Student: Which surface does the binder cover? The target is an acylphosphatase-like domain-containing protein from a marine metagenome: MSKITRFVVKGHVQGVGFRWATREQALQRGLCGWVQNCSDGSVEVLAKGAENTLSSFKTWLWQGPSGSRVSEIHVTLKEEESVADTFYIR

The starting nanobody is: QVQLVESGGGLVQTGGSLRLSCAASGRTSLIYAMGWFRQAPGKEREFVSSIDSSDGKTFYANSVKGRFTISRDNAKNTVYLQMNSLKAEDTAVYYCAAALEVIITRRGESGFQYWGQGTQVTVSS

Tutor: It covers a helix bearing S55, K58 and W62, and the neighboring strand from E72 to K78, ending at the loop residue E79. Numbering runs sequentially along each chain, without an antibody scheme. Every structure and binding outcome here is computed, and none is measured.

Student: The binder's E101, in CDR3, hydrogen-bonds to the target's H74 and rests against T76. True or false: E101F would outperform the starting sequence.

Tutor: False, it is predicted to underperform. No reliable bound arrangement emerges, perhaps because phenylalanine adds bulk and cannot make that hydrogen bond.

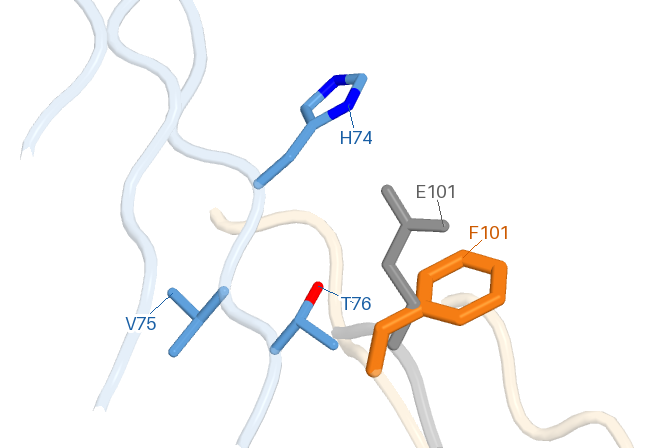
E101F beside the target's H74, V75 and T76, with the old side chain gray, the new one orange and target residues blue. Dashes in these pictures mark polar contacts in a single prediction; the text goes by what most predictions agree on, which may be fewer bonds.

Student: L100, in CDR3, only grazes the target's V75, T76 and L77. Which way does L100I move binding?

Tutor: Downward, in the prediction. Isoleucine grazes the same residues, so the contacts don't explain the loss.

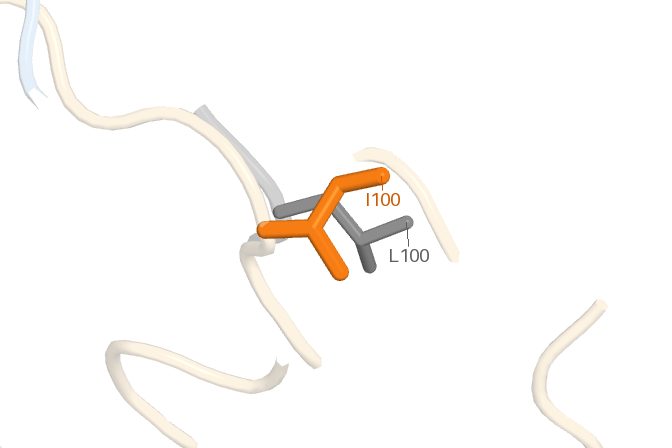
L100I, with no target residue close enough to draw.

Student: In CDR1, L30 lies against the target's K78 and E79. In CDR3, V102 pairs backbones with V75, I103 contacts H74 and T105 contacts E72. What do L30K, V102S, I103Q and T105K do together?

Tutor: They greatly weaken predicted binding, and the binder's placement becomes uncertain. Losing so much nonpolar surface may be responsible, but no single mutation can be blamed.

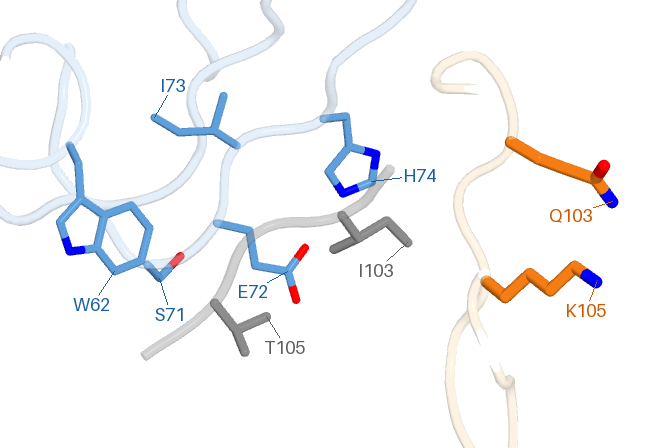
I103Q and T105K laid onto the parent's pose, near the target's E72, I73 and H74.

Student: S29, in CDR1, hydrogen-bonds to the target's E79. I104, in CDR3, nestles against K58, W62 and V75 and pairs backbones with I73. True or false: S29T and I104T, with L30H and V102S, would beat the parent sequence.

Tutor: False, the variant is expected to fall far behind, with no trustworthy complex. Hydrophobic side chains again turn polar, a plausible collective cause.

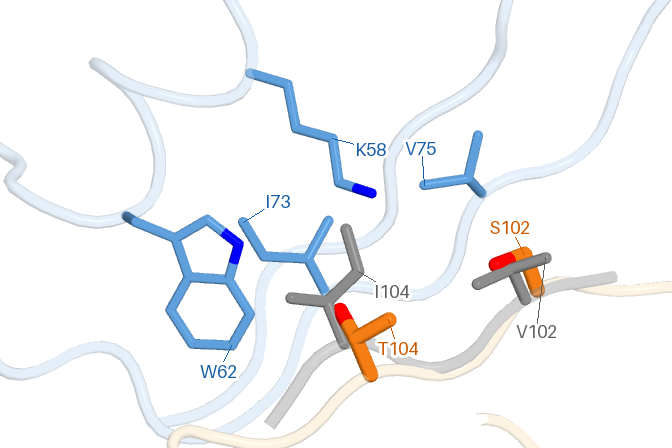
I104T and V102S with the target's K58, W62, I73 and V75.

Student: Which direction does binding take with L30N alone, at that contact with the target's K78 and E79?

Tutor: Modelled binding deteriorates. Asparagine merely brushes E79, and the binder's R27 loses its salt bridge to that residue, although D55 and I103 gain contacts with the target's S55 and E72. Leucine probably steadies this end of the interface.

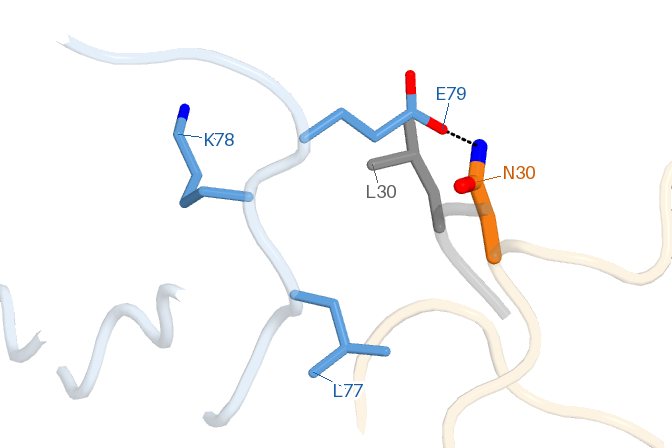
L30N near the target's L77, K78 and E79.

Student: Y32, in CDR1, hydrogen-bonds to the target's K58 and leans on V75 and L77. What does Y32V do?

Tutor: It strengthens predicted binding and joins the parent sequence. Valine sits against V75 and T76, while the binder's D55 gains contact with S55 and a salt bridge to K58. A smaller side chain may let the binder settle better against the strand.

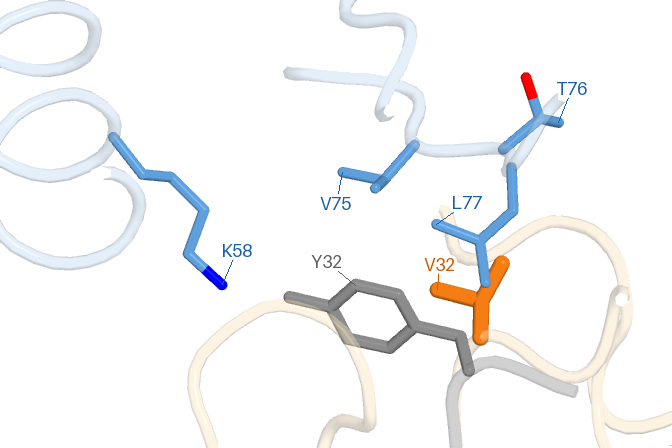
Y32V with the target's K58, V75, T76 and L77.

Student: S54, in CDR2, lightly contacts the target's E51 and K58. True or false: S54N would outperform the parent sequence.

Tutor: False, it is predicted to do much worse. Asparagine only skims K3, E51 and L77, and such faint contacts leave the size of the drop unexplained.

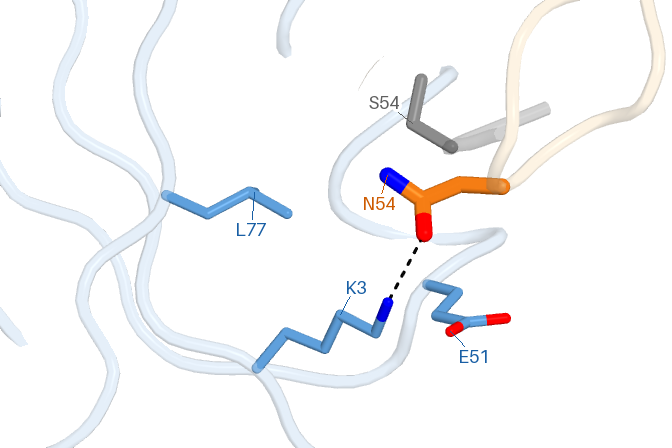
S54N near the target's K3, E51 and L77, with the old binder laid onto the new pose.

Student: I104 meets the target's K58, W62, V75 and the I73 backbone. Which way does I104Y shift binding?

Tutor: Upward, by the computation, so it is carried forward. Tyrosine keeps the I73 backbone bond and the V75 contact but no longer presses on K58 or W62. The ring may suit the strand's edge, though the contacts don't show why.

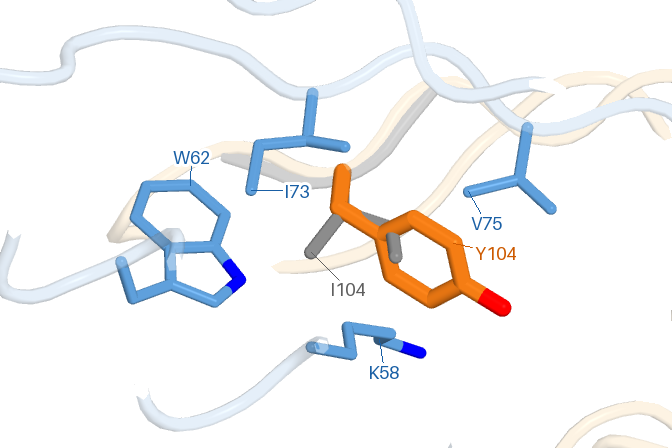
I104Y with the target's K58, W62, I73 and V75.

Student: D55, in CDR2, touches the target's S55 and forms a salt bridge with K58. What does D55G do?

Tutor: Nothing notable: predicted binding holds steady, and the parent sequence stays. Glycine just brushes N52 and S55, so that salt bridge appears dispensable.

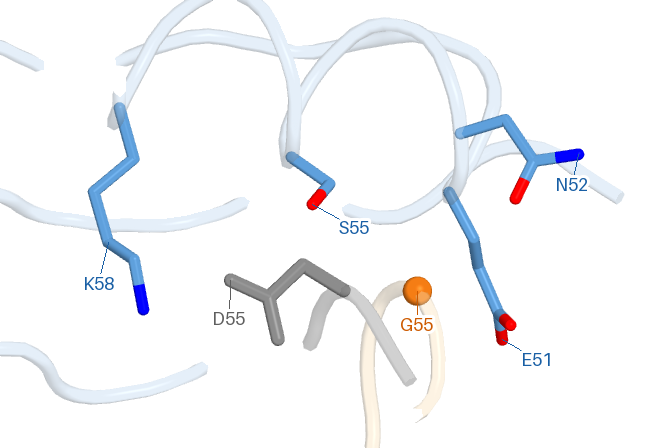
D55G with the target's E51, N52, S55 and K58.

Student: S54 now skims the target's E51, L54, K58 and L77, and D55 still bridges to K58. In CDR3, I103 rests on H74 and E109 has no lasting contact. True or false: S54N, D55G, I103H and E109R together would beat the parent sequence.

Tutor: True, by a large predicted margin, and all are kept. N54 hydrogen-bonds to the target's T5 and meets L54, while G55 grazes the helix. H103 adds a hydrogen bond to its H74 contact, and R109 makes no stable contact. Glycine's flexibility might help asparagine find a position it missed earlier, but other residues have also changed, so credit cannot be divided.

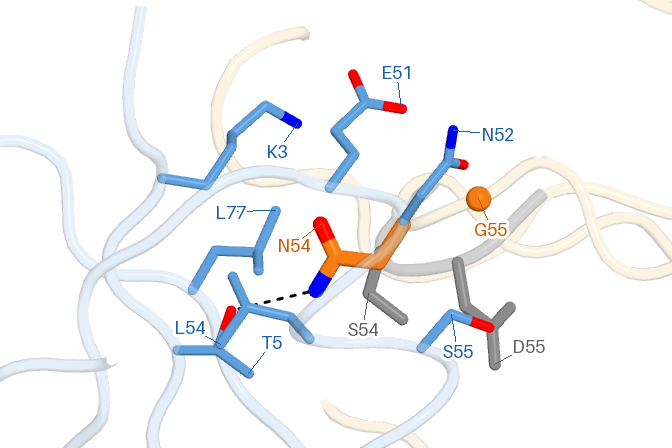
S54N and D55G with the target's T5, E51, L54 and S55.

Student: V32 sits against the target's V75 and T76. Which way does restoring tyrosine, V32Y, move binding?

Tutor: Sharply downward, in the prediction. Tyrosine contacts V75 and L77, and the binder's framework residue R72 loses a salt bridge to the target's E51. Valine is favored in both backgrounds, suggesting that the larger ring disturbs the binder's seating.

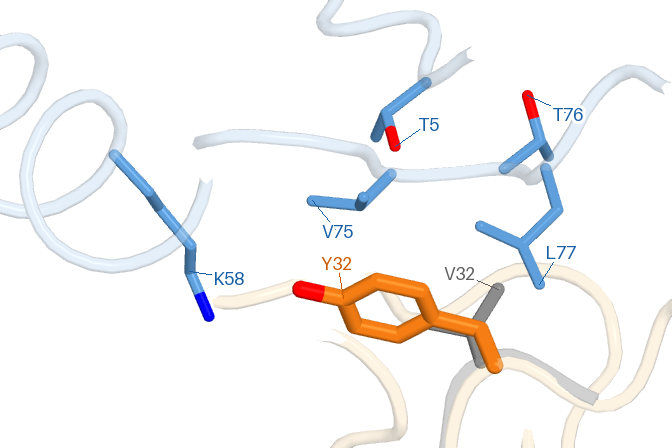
V32Y with the target's K58, V75, T76 and L77.

Student: R27 in CDR1 bridges to the target's E79, K57 in CDR2 grazes T59, and V102 pairs with V75. R106 in CDR3 lies on W62 and hydrogen-bonds to the backbones of W62 and V70. What do R27N, K57Y, V102G and R106W do?

Tutor: They severely weaken expected binding, leaving no dependable docking. Removing the arginines' polar bonds could contribute, as could glycine loosening the strand pairing.

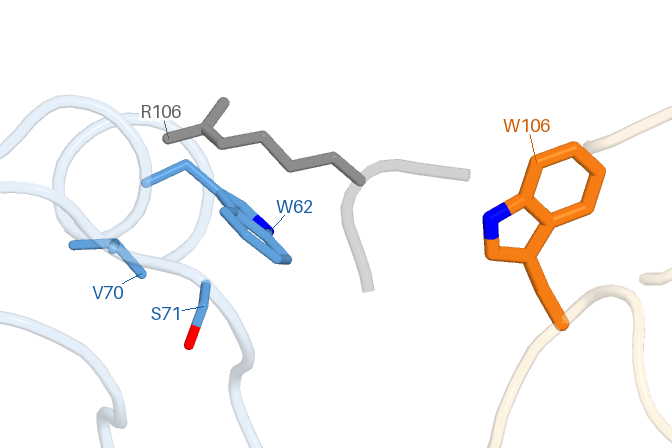
R106W laid onto the parent's pose, beside the target's W62, V70 and S71.

Student: L30 covers the target's L77, K78 and E79, and its CDR1 neighbor I31 brushes L77. S53, in CDR2, skims K3 and E51, while Y104 meets I73 and V75. True or false: L30I, I31Q, S53K and Y104F would outperform the parent sequence.

Tutor: False, predicted binding is far poorer, and the complex is uncertain. L30I and Y104F look conservative, but their effects cannot be separated from the others.

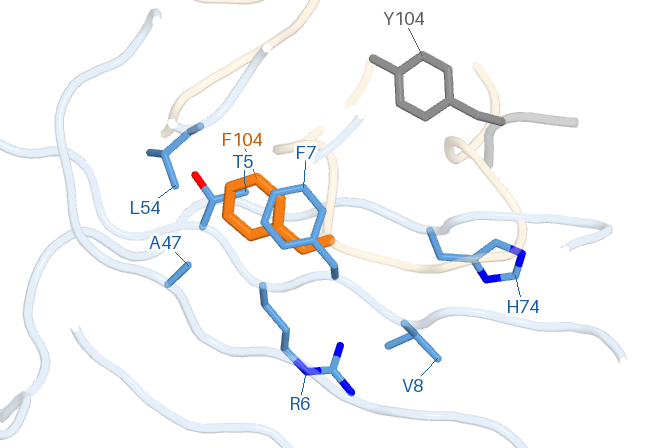
Y104F laid onto the parent's pose, with the target's T5, F7, L54 and H74.

Student: S29 hydrogen-bonds to the target's E79, N54 engages T5 and L54, V102 pairs with V75, and T105 touches E72. Which direction follows from S29K, N54F, V102F and T105M?

Tutor: Modelled binding falls steeply. F54 spreads across the helix and strands, and F102 and M105 keep the old contacts, but K29 only brushes L77. The side-chain bonds to E79 and T5 vanish, as do the binder's D52 salt bridge to K58 and R106 bond to the W62 backbone. Added packing apparently cannot replace those polar links.

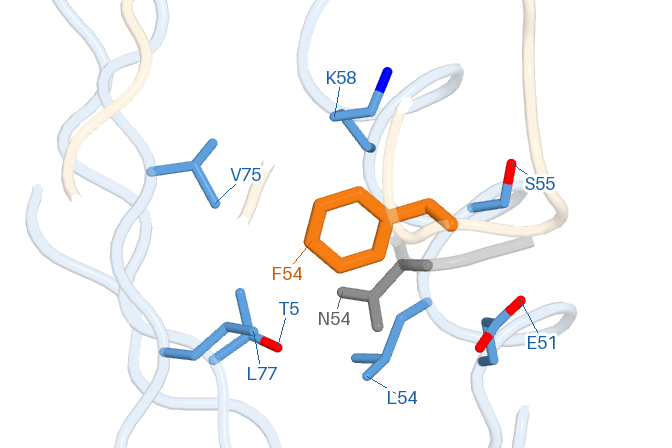
N54F with the target's T5, L54, S55, K58, V75 and L77.

Student: What does T105L alone do, where threonine touches the target's E72?

Tutor: It weakens predicted binding greatly, and no convincing bound structure results. A larger, nonpolar side chain may be ill suited beside that acidic residue.

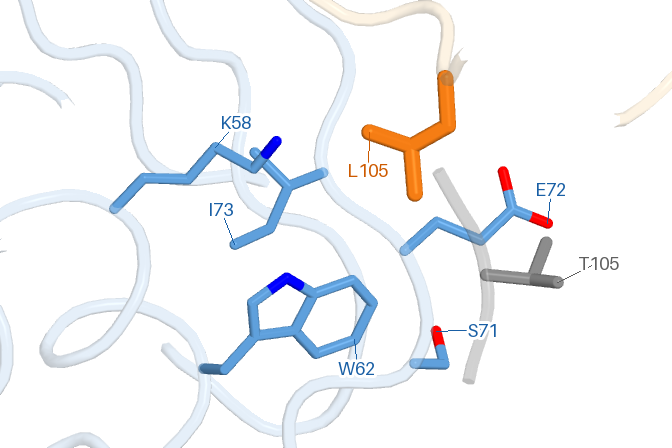
T105L laid onto the parent's pose, near the target's S71, E72 and I73.

Student: I31 makes only glancing contact with the target's L77. True or false: I31V would beat the parent sequence.

Tutor: False, they are predicted to roughly tie, so isoleucine stays. Valine brushes L77 too, suggesting that the missing carbon contributes little.

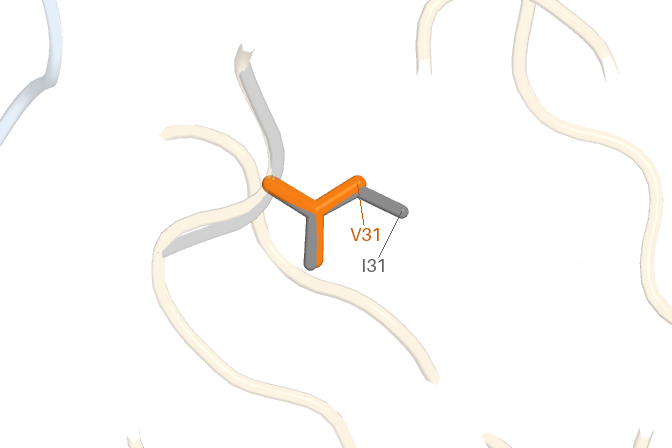
I31V, with no target residue near enough to show.

Student: Y104 pairs backbones with the target's I73 and lies against V75. Which way does Y104R move binding?

Tutor: Far downward, as computed, with the binder's position unresolved. Isoleucine and tyrosine both offer nonpolar surface to V75, whereas arginine probably brings an unwelcome charge near K58.

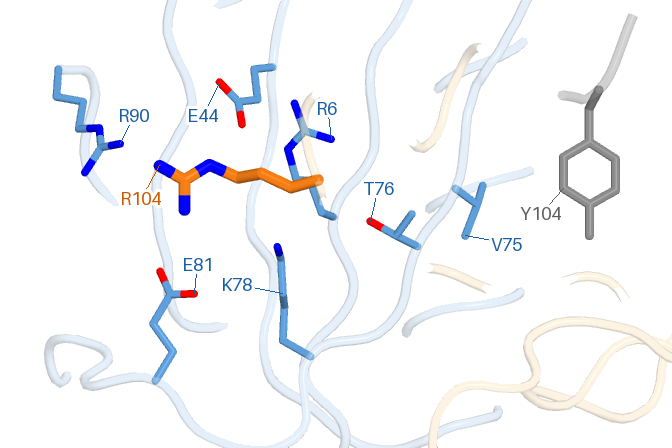
Y104R laid onto the parent's pose, with the target's R6, V75, T76 and K78.

Student: Which design is best overall?

Tutor: The one carrying Y32V, S54N, D55G, I103H, I104Y and E109R. It has a confidently modelled interface and is predicted to bind far better than the start: QVQLVESGGGLVQTGGSLRLSCAASGRTSLIVAMGWFRQAPGKEREFVSSIDSNGGKTFYANSVKGRFTISRDNAKNTVYLQMNSLKAEDTAVYYCAAALEVHYTRRGRSGFQYWGQGTQVTVSS

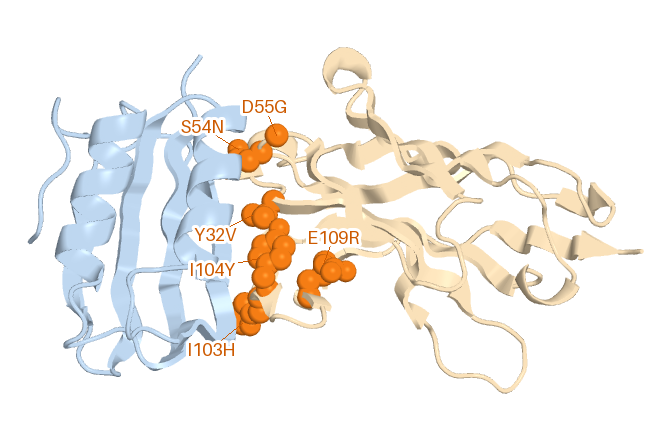
The final complex, with the target pale blue, the binder pale orange and side chains that differ from the start as orange spheres.

Student: So what does this target want from a binder?

Tutor: The predictions favor a CDR3 that runs along the target's strand, with V102 and Y104 pairing backbones with V75 and I73. They favor tyrosine at binder position 104, small threonine at 105, glutamate over phenylalanine at 101 and leucine over isoleucine at 100. In CDR1, they favor compact valine at 32 and leucine at 30.

Polar links surround this core: the binder's R27 and S29 to E79, D52 to K58, R72 to E51, and R106 to the W62 and V70 backbones. N54 reaching T5 and H103 bonding to H74 are supported only as part of a combination with G55 and R109.

The predictions argue against tyrosine at 32, asparagine at 30, arginine at 104, leucine at 105, and making several hydrophobic contacts polar at once.